# Designing a minibinder for an SCP2 domain-containing protein

Target sequence: MSSLEKLVKAKSILEKELSIQVKNLNFEPKLARIHIILRDNIQIFVRYNNYEEYSYNIIFSKKELDRCRFDNYDDKWEVESKTHHFHPRSEQEGFSSLMIGDPEIDIPNLCKLIKSGALLNKEYRFKIK

Starting binder: RLEEVLSALDEQERAQALDIMAKNGGPETFLAALAGNSNSSSLSYDDEETIAGLRKRVKKVLQ

A model of the two together, with the target as the first chain:
Amino acid sequence: MSSLEKLVKAKSILEKELSIQVKNLNFEPKLARIHIILRDNIQIFVRYNNYEEYSYNIIFSKKELDRCRFDNYDDKWEVESKTHHFHPRSEQEGFSSLMIGDPEIDIPNLCKLIKSGALLNKEYRFKIK
Amino acid sequence: RLEEVLSALDEQERAQALDIMAKNGGPETFLAALAGNSNSSSLSYDDEETIAGLRKRVKKVLQ
């Protein structure tokens, strides 16, 4: 699935699942991303490129590391999910992630995590079997 | 040097680079960040992540 195909699928799911929360959604496939501003001003960047790389970045404020991130850009951290990493709020280290890079699996899960408020918790971690 | 960097990028990556340059008033902040020689307080978290990915693509050109 190409970057554009993944982004189109992700856009559709985001609009469906976060419709109440979204203030603004900018679909920017030429930049390999979707930029969302929530009504509480949390920002979300969803990225898919043509190299099977993805990033989901949730930014809570402008303060240092006041975000969480899911990505597969780097194998720097030795986690059970291999190259799939989760960086919790206020944390530079990478941890196990439930994400796999498929928008039809990842984006519904991301939306649930956003709506539940789980990502606000700096101690939140995923169990990978 | 800028031309060498841009030629190593695909269309999306080139668009990302140009977007960062436009937001920062030219290529200097972007090129410094690519080389690992940036004041990170001047770039957003998303722009820093973008540049880290681009650095992977242009590593050879910067050496």
């Amino acid at each position: 699935m190409s970057s554009l195909e993944k982004l189109v699928k992700a856009k559709s799911i985001l609009e469906k699942e976060l419709s109440i929360q979204v203030k603004n959604l900018n679909f920017e496939p030429k930049l390999a991303r979707i930029h969302i501003i929530l009504r509480d001003n949390i920002q979300i960047f969803v990225r898919y490129n043509n190299y099977e790389e993805y990033s989901y970045n949730i930014i809570f404020s402008k303060k240092e590391l006041d975000r969480c991130r899911f990505d597969n850009y780097d194998d720097k951290w030795e986690v059970e999910s291999k190259t799939h990493h989760f960086h919790p709020r206020s944390e530079q280290e990478g941890f196990s992630s439930l994400m796999i890079g498929d928008p039809e699996i990842d984006i519904p899960n991301l939306c649930k995590l956003i709506k539940s408020g789980a990502l606000l918790n700096k101690e939140y971690r995923f169990k990978i079997k | 040097r800028l031309e060498e960097v841009l030629s190593a990028l695909d269309e999306q990556e080139r668009a990302q680079a140009l977007d960062i340059m436009a937001k920062n008033g030219g290529p200097e902040t972007f090129l410094a960040a690519l080389a690992g020689n940036s004041n990170s307080s001047s770039l957003s978290y998303d722009d820093e992540e973008t540049i880290a990915g681009l650095r992977k693509r242009v590593k050879k050109v910067l050496q």

All structures here are computed, and every statement about binding is a prediction from a modeled interface rather than a measurement.

## Contacts along binder helices 2 and 4

What does E49D do in helix 4?

Result: It is predicted to be neutral, so the starting design remains the baseline. Binder Glu49 hydrogen-bonds to target Ser55 and Asn57, rests against Tyr73 and forms a salt bridge with Arg69. The shorter aspartate keeps the Ser55 and Arg69 links and adds a bridge to target Arg47, which may offset its losses.

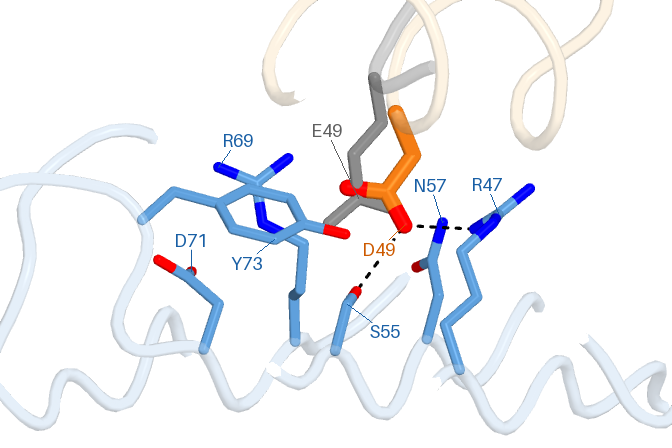
E49D near target Arg47, Ser55 and Arg69, with the old side chain gray, the new one orange and target residues blue. Throughout, dashed lines are the polar contacts of just the one model drawn; the text counts only contacts that most of the models share.

How does Q16D+K56Q compare with the baseline?

Result: This candidate is predicted to bind far worse. In the baseline, binder Gln16 and Lys56 hydrogen-bond to the target backbone at Leu31 and Tyr73, respectively, and Lys56 also pairs with target Glu53. Shortening one side chain and neutralizing the other could break these links, but the candidate cannot be placed reliably on the target.

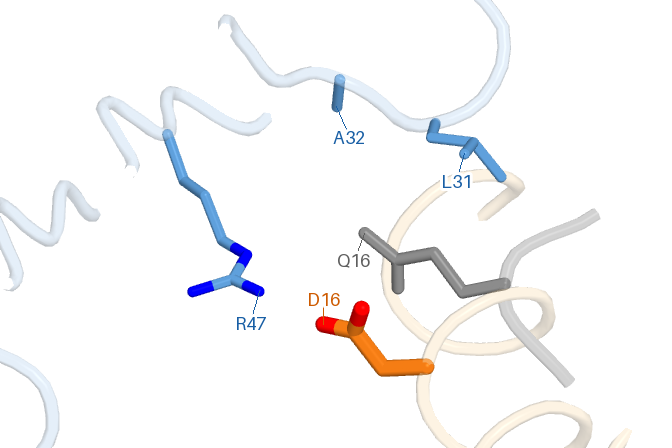
Q16D with target Leu31, Ala32 and Arg47.

What happens with Q12I+R57E?

Result: The pair is predicted to destabilize the complex severely. Binder Gln12 hydrogen-bonds to target Ser3 and the Pro29 backbone, while binder Arg57 lies against target Tyr51 and pairs with Glu53. An isoleucine side chain cannot hydrogen-bond, and glutamate reverses arginine's charge. Either could matter, though no dependable model of the complex emerges.

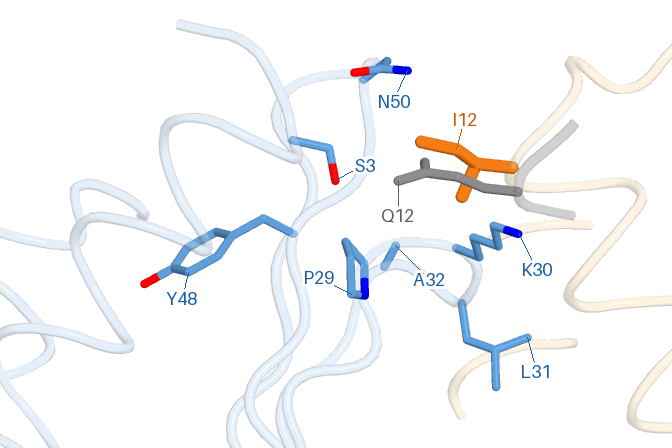
Q12I with target Ser3, Pro29 and Ala32.

What is the effect of reversing a charge with E49K?

Result: Predicted binding is about the same. The binder's lysine gives up the glutamate's hydrogen bonds and salt bridge, and sits against target Arg69 despite their like charges. This suggests that the original polar network brings little net benefit, perhaps partly because the glutamate lies near the target's acidic Asp71.

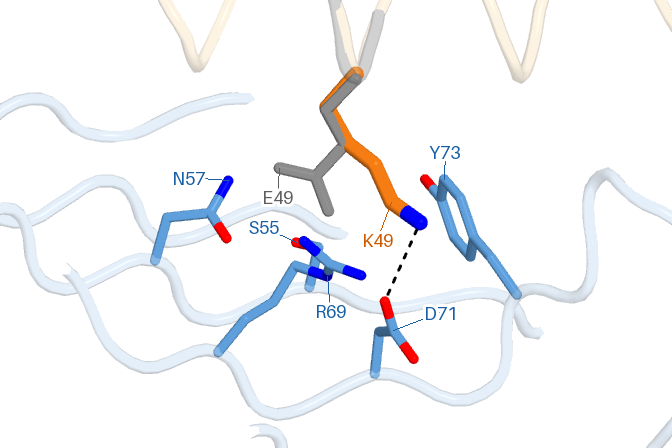
E49K with target Ser55, Asn57, Arg69 and Asp71.

How does L18F fare in helix 2?

Result: The substitution is predicted to be neutral. Neither leucine nor phenylalanine makes lasting contact with the target. Elsewhere, binder Tyr45 gains packing against target Leu65, to no evident effect.

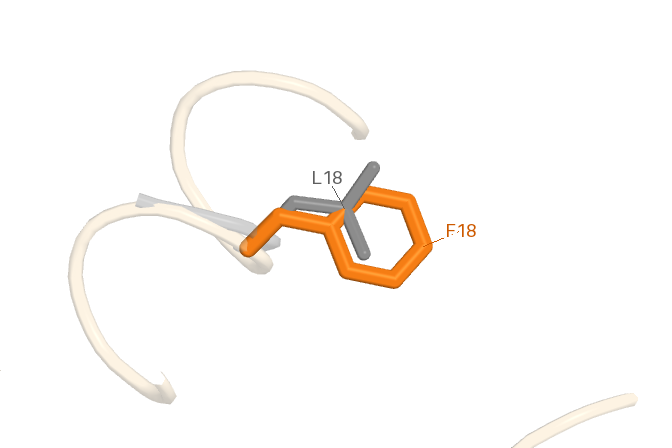
L18F, with no target residue close enough to draw.

What does A15E+D46M change?

Result: The candidate is predicted to bind about as well as the baseline. Binder Glu15 leans on target Lys30, which alanine only grazes. Binder Met46 loses the aspartate's salt bridges to target Arg33 and Arg47, but keeps contact with Phe45 and reaches Ile59. Binder Asp10 and Thr50 also lose hydrogen bonds, so new packing may be balancing lost polar contacts.

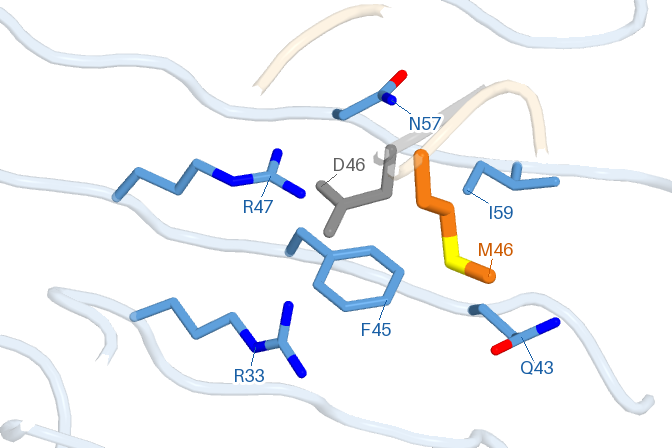
D46M with target Arg33, Phe45, Arg47 and Ile59.

## Binder helix 4 and the loop before it

Does S42K alter predicted binding?

Result: It is predicted to make no appreciable difference. This binder loop position has no persistent target partner as serine or lysine, although binder Tyr45 picks up contacts with target Lys62.

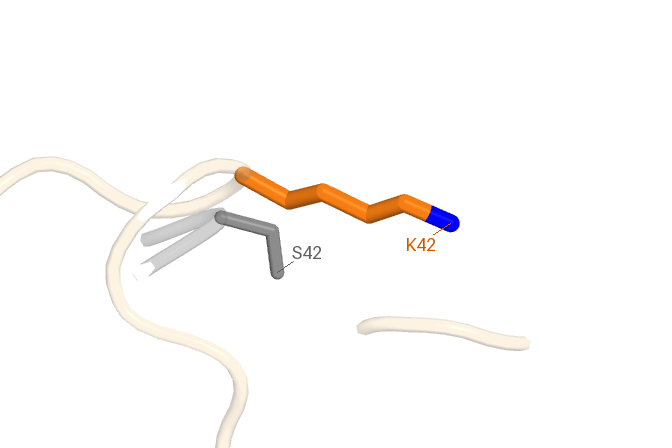
S42K, with no target residue within drawing range.

What follows from G53M?

Result: The candidate is predicted to bind better and becomes the baseline. Binder Gly53 has no stable target contact, whereas methionine lies against target Tyr73. Binder Glu49 gains a hydrogen bond to that tyrosine and binder Lys56 a salt bridge to target Asp75, while binder Asp10 loses its bond to target Tyr51. Covering an aromatic surface plausibly helps, and replacing glycine may also steady the helix.

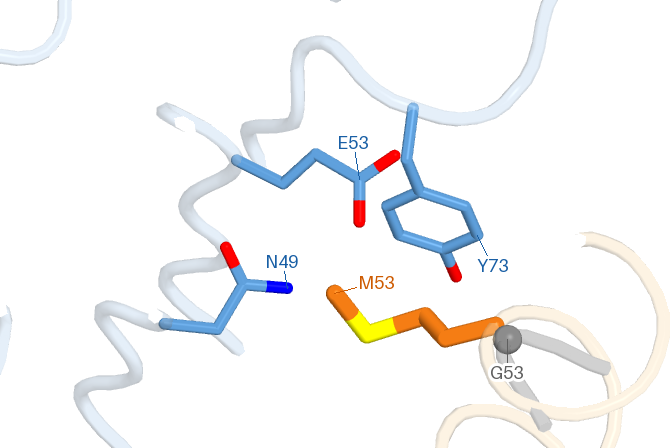
G53M with target Asn49, Glu53 and Tyr73.

How does Y45S+D46E perform on this baseline?

Result: The pair is predicted to stabilize the complex, and both substitutions carry forward. Binder Ser45 gives up the tyrosine's packing and backbone hydrogen bonds along target Lys63 to Leu65, and only brushes Asn57 and Ile59. Binder Glu46 keeps the contacts with target Arg33, Phe45 and Arg47, adding a backbone hydrogen bond to Arg47. Binder Lys23 also no longer sits near the like-charged target Arg33. The helix may be seated better, but neither substitution can be credited alone.

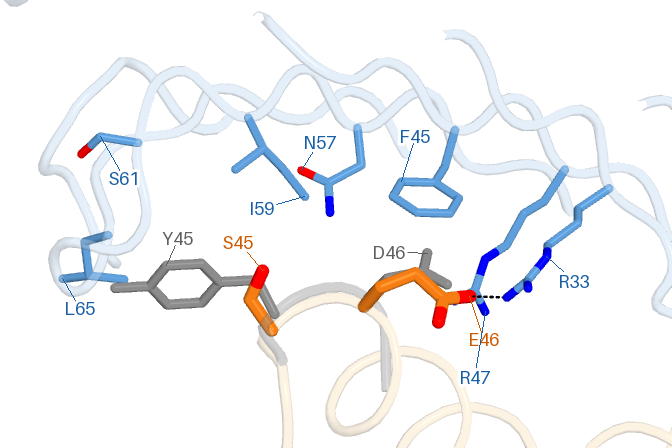
Y45S+D46E with target Arg33, Phe45, Arg47, Ile59 and Leu65.

## The target's strands and flanking loops

What does D10F do in the binder loop before helix 2?

Result: It is predicted to be strongly deleterious. Binder Asp10 only skims target Asn50 and Tyr51 in this baseline. Phenylalanine packs against Tyr51, while binder Lys56 loses its bridge to target Asp75. These contacts do not explain so large a penalty.

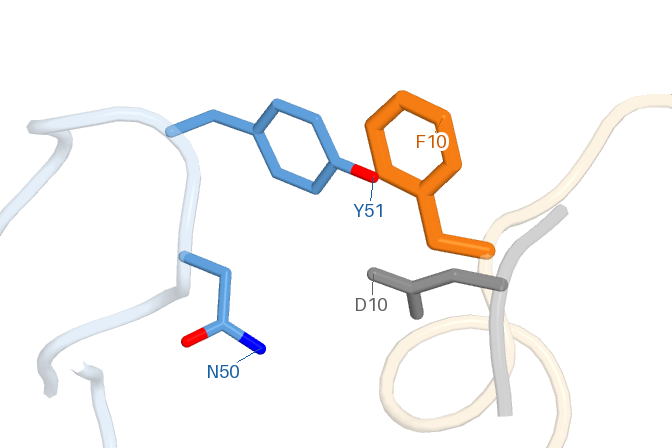
D10F with target Asn50 and Tyr51.

How does the complex respond to E49V?

Result: This substitution is predicted to be beneficial and joins the baseline. Valine gives up polar links to target Ser55, Arg69 and Tyr73 but stays packed against Arg47 and Tyr73. Binder Ser45 now settles against target Ile59, and binder Ala52 against target Tyr73. Since aspartate and lysine are both tolerated in the starting design, compact nonpolar packing may matter more here than charge.

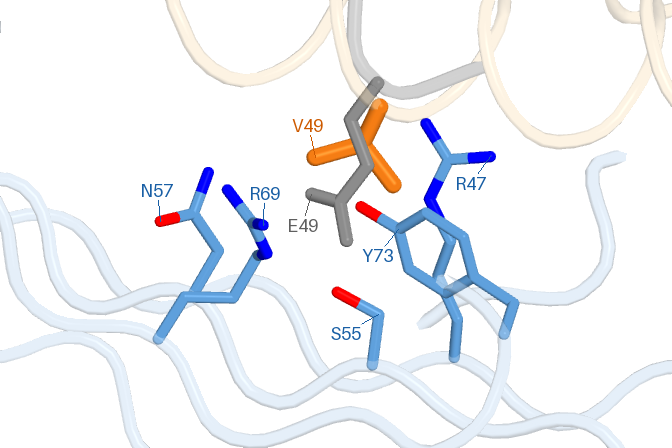
E49V with target Arg47, Ser55, Arg69 and Tyr73.

What comes of Q12L+E46M?

Result: Binding is predicted to be far worse. Binder Leu12 touches target Lys30, Leu31 and Ala32 but lacks glutamine's hydrogen bonds to Ser3 and Pro29. Binder Met46 packs against target Phe45 and Arg47, losing the Arg47 salt bridge and a hydrogen bond to Asn57. The added packing apparently cannot replace these polar links. Met46 is tolerated in A15E+D46M, which casts suspicion on Q12L, although the baselines differ.

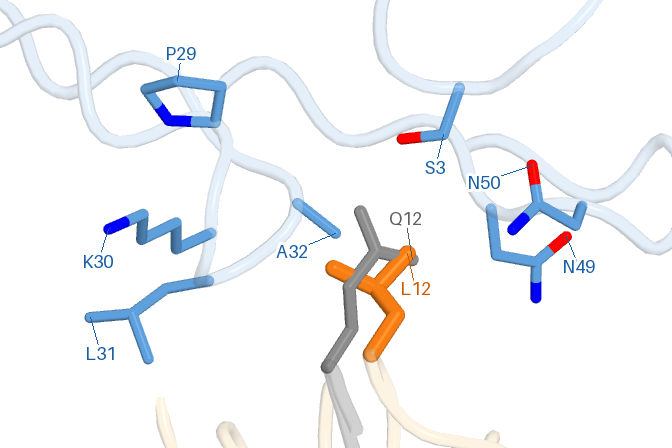
Q12L with target Ser3, Pro29, Lys30, Leu31 and Ala32.

Where does S45Y+V49F leave the design?

Result: It is predicted to bind worse. Binder Tyr45 loses the serine's contacts with target Asn57 and Ile59 without recovering its former partners. Binder Phe49 meets target Ser55, Arg69 and Tyr73 but leaves Arg47, and binder Glu13 loses contact with target Tyr51. Together, the two rings may be too bulky for the way the helix now sits.

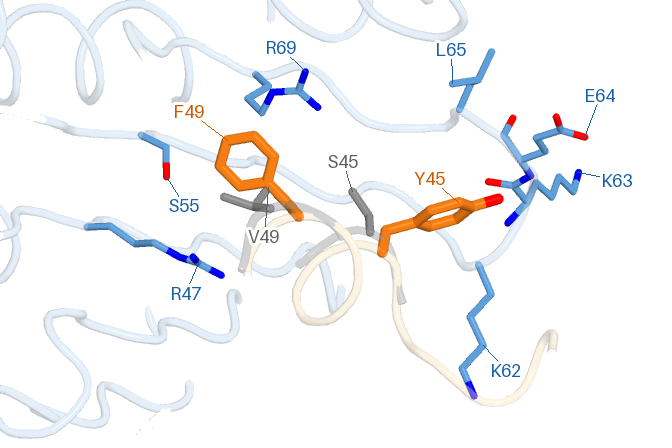
S45Y+V49F with target Arg47, Ser55, Arg69 and Lys62 to Leu65.

What is the effect of D19E+K60Q?

Result: The candidate is predicted to bind better and becomes the baseline. Binder Asp19 hardly reaches target Arg33, whereas the longer glutamate forms a salt bridge with it. Binder Asp10 regains its hydrogen bond to target Tyr51, while binder Lys56 loses its bridge to target Asp75. Binder position 60 has no lasting contact either way, making Glu19 the likelier contributor, though it is not tested alone.

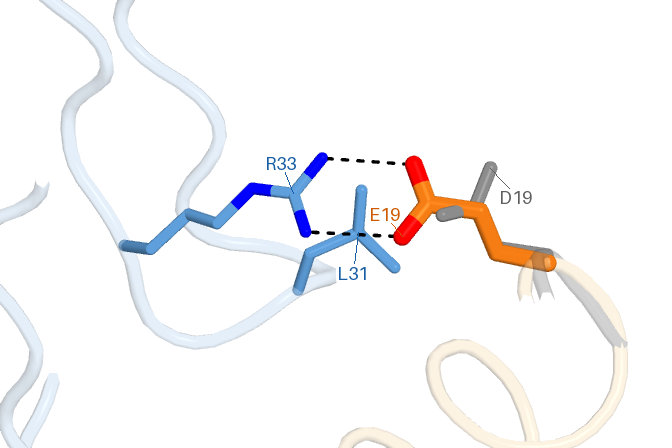
D19E with target Leu31 and Arg33.

How does S45T+T50Y fare?

Result: The pair is predicted to destabilize the complex greatly. Binder Thr45 loses the serine's hydrogen bond to target Asn57 and its close fit against Ile59. Binder Tyr50 trades a hydrogen bond to target Arg47 for packing, and that arginine also loses its contact with binder Val49 and its backbone hydrogen bond with binder Glu46. Disruption around the arginine may outweigh contacts gained elsewhere.

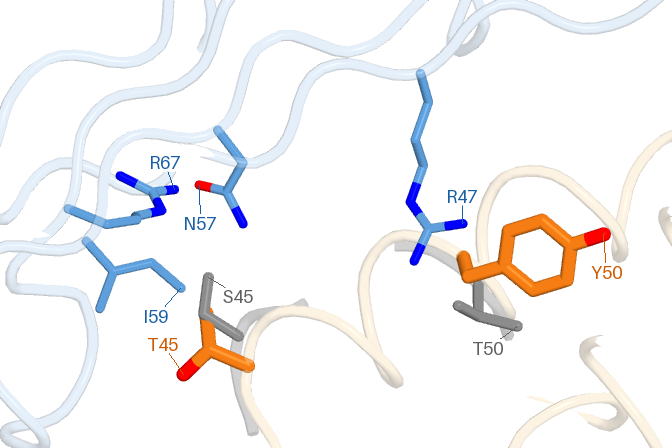
S45T+T50Y with target Arg47, Asn57, Ile59 and Arg67.

## From binder position 40 along helix 4

What does S40A do?

Result: It is predicted to be neutral and is not kept. Neither side chain engages the target consistently from this binder loop, which fits the lack of change.

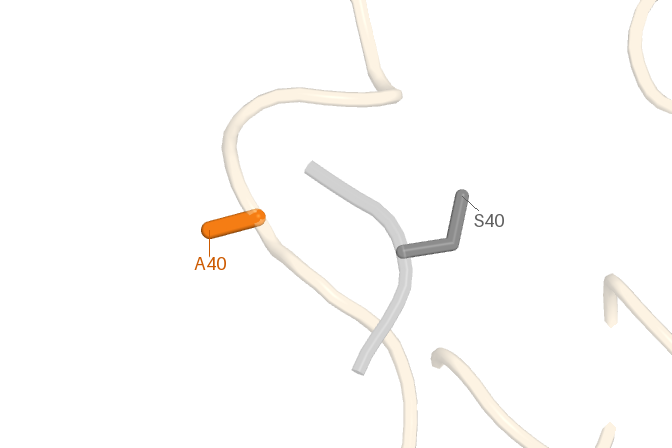
S40A, with the old binder overlaid on the new pose and no target residue near enough to draw.

What happens with R57E alone?

Result: The substitution is predicted to be strongly deleterious. Binder Glu57 still rests against target Tyr51, but the salt bridge to target Glu53 disappears, as does packing between binder Asp10 and that tyrosine. This suggests that charge matters here, and that R57E could be enough to account for the outcome of Q12I+R57E.

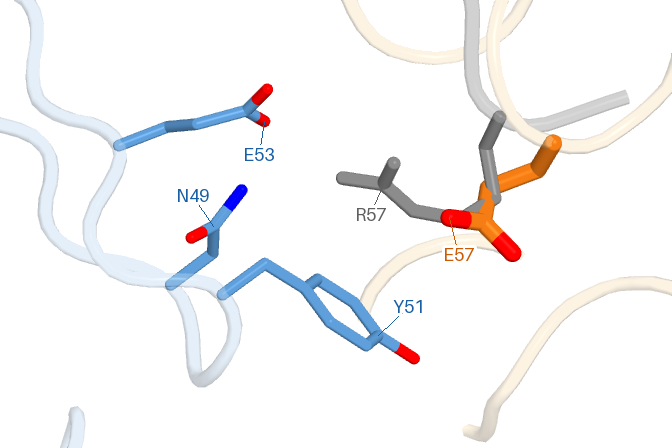
R57E with target Asn49, Tyr51 and Glu53.

How does E46M+R57M compare?

Result: This candidate is predicted to bind far worse. Methionine can reproduce neither the salt bridge from binder Glu46 to target Arg47 nor that from binder Arg57 to target Glu53. Losing both is a plausible cause, but the modeled arrangement is too uncertain to show new contacts.

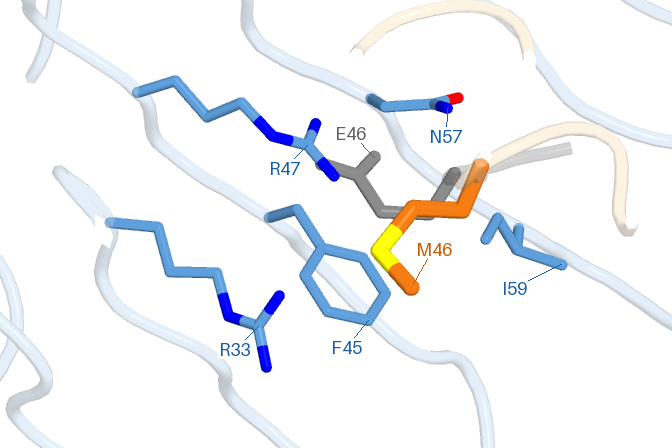
E46M with target Arg33, Phe45, Arg47, Asn57 and Ile59.

## The whole interface

The best design carries D19E+Y45S+D46E+E49V+G53M+K60Q. It is predicted to bind far better than the starting design, and its interface is modeled with confidence.

Final binder: RLEEVLSALDEQERAQALEIMAKNGGPETFLAALAGNSNSSSLSSEDEVTIAMLRKRVKQVLQ

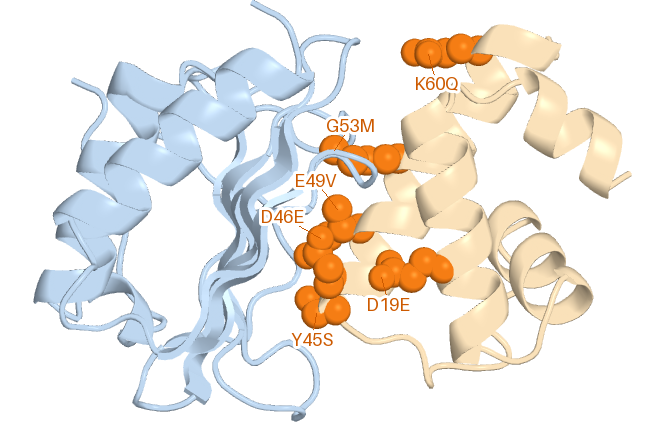
The final complex, with the target pale blue, the binder pale orange and side chains that differ from the start as orange spheres.

On binder helix 4, the predictions favor a nonpolar patch between charged anchors. Val49, Ala52 and Met53 cover target Tyr73, with single substitutions supporting both the compact valine and the flexible methionine. To one side, binder Glu46 and Thr50 hold target Arg47, while the binder's small Ser45 fits against target Asn57 and Ile59. To the other, positively charged binder Lys56 and Arg57 pair with target Glu53.

In and near helix 2, the predictions favor polar side chains with enough reach. Binder Gln12 and Gln16 hydrogen-bond to the target backbone at Pro29 and Leu31, binder Glu19 pairs with target Arg33, and binder Asp10 meets target Tyr51.

The clearest things to avoid are an acid at binder position 57 and phenylalanine at 10. Paired substitutions also argue, less directly, against replacing Gln12, Gln16 or Lys56, removing the charges at both 46 and 57, or placing aromatic rings at 49 or 50 while enlarging Ser45. Overall, the predictions favor nonpolar packing around target Tyr73 with the surrounding polar anchors intact.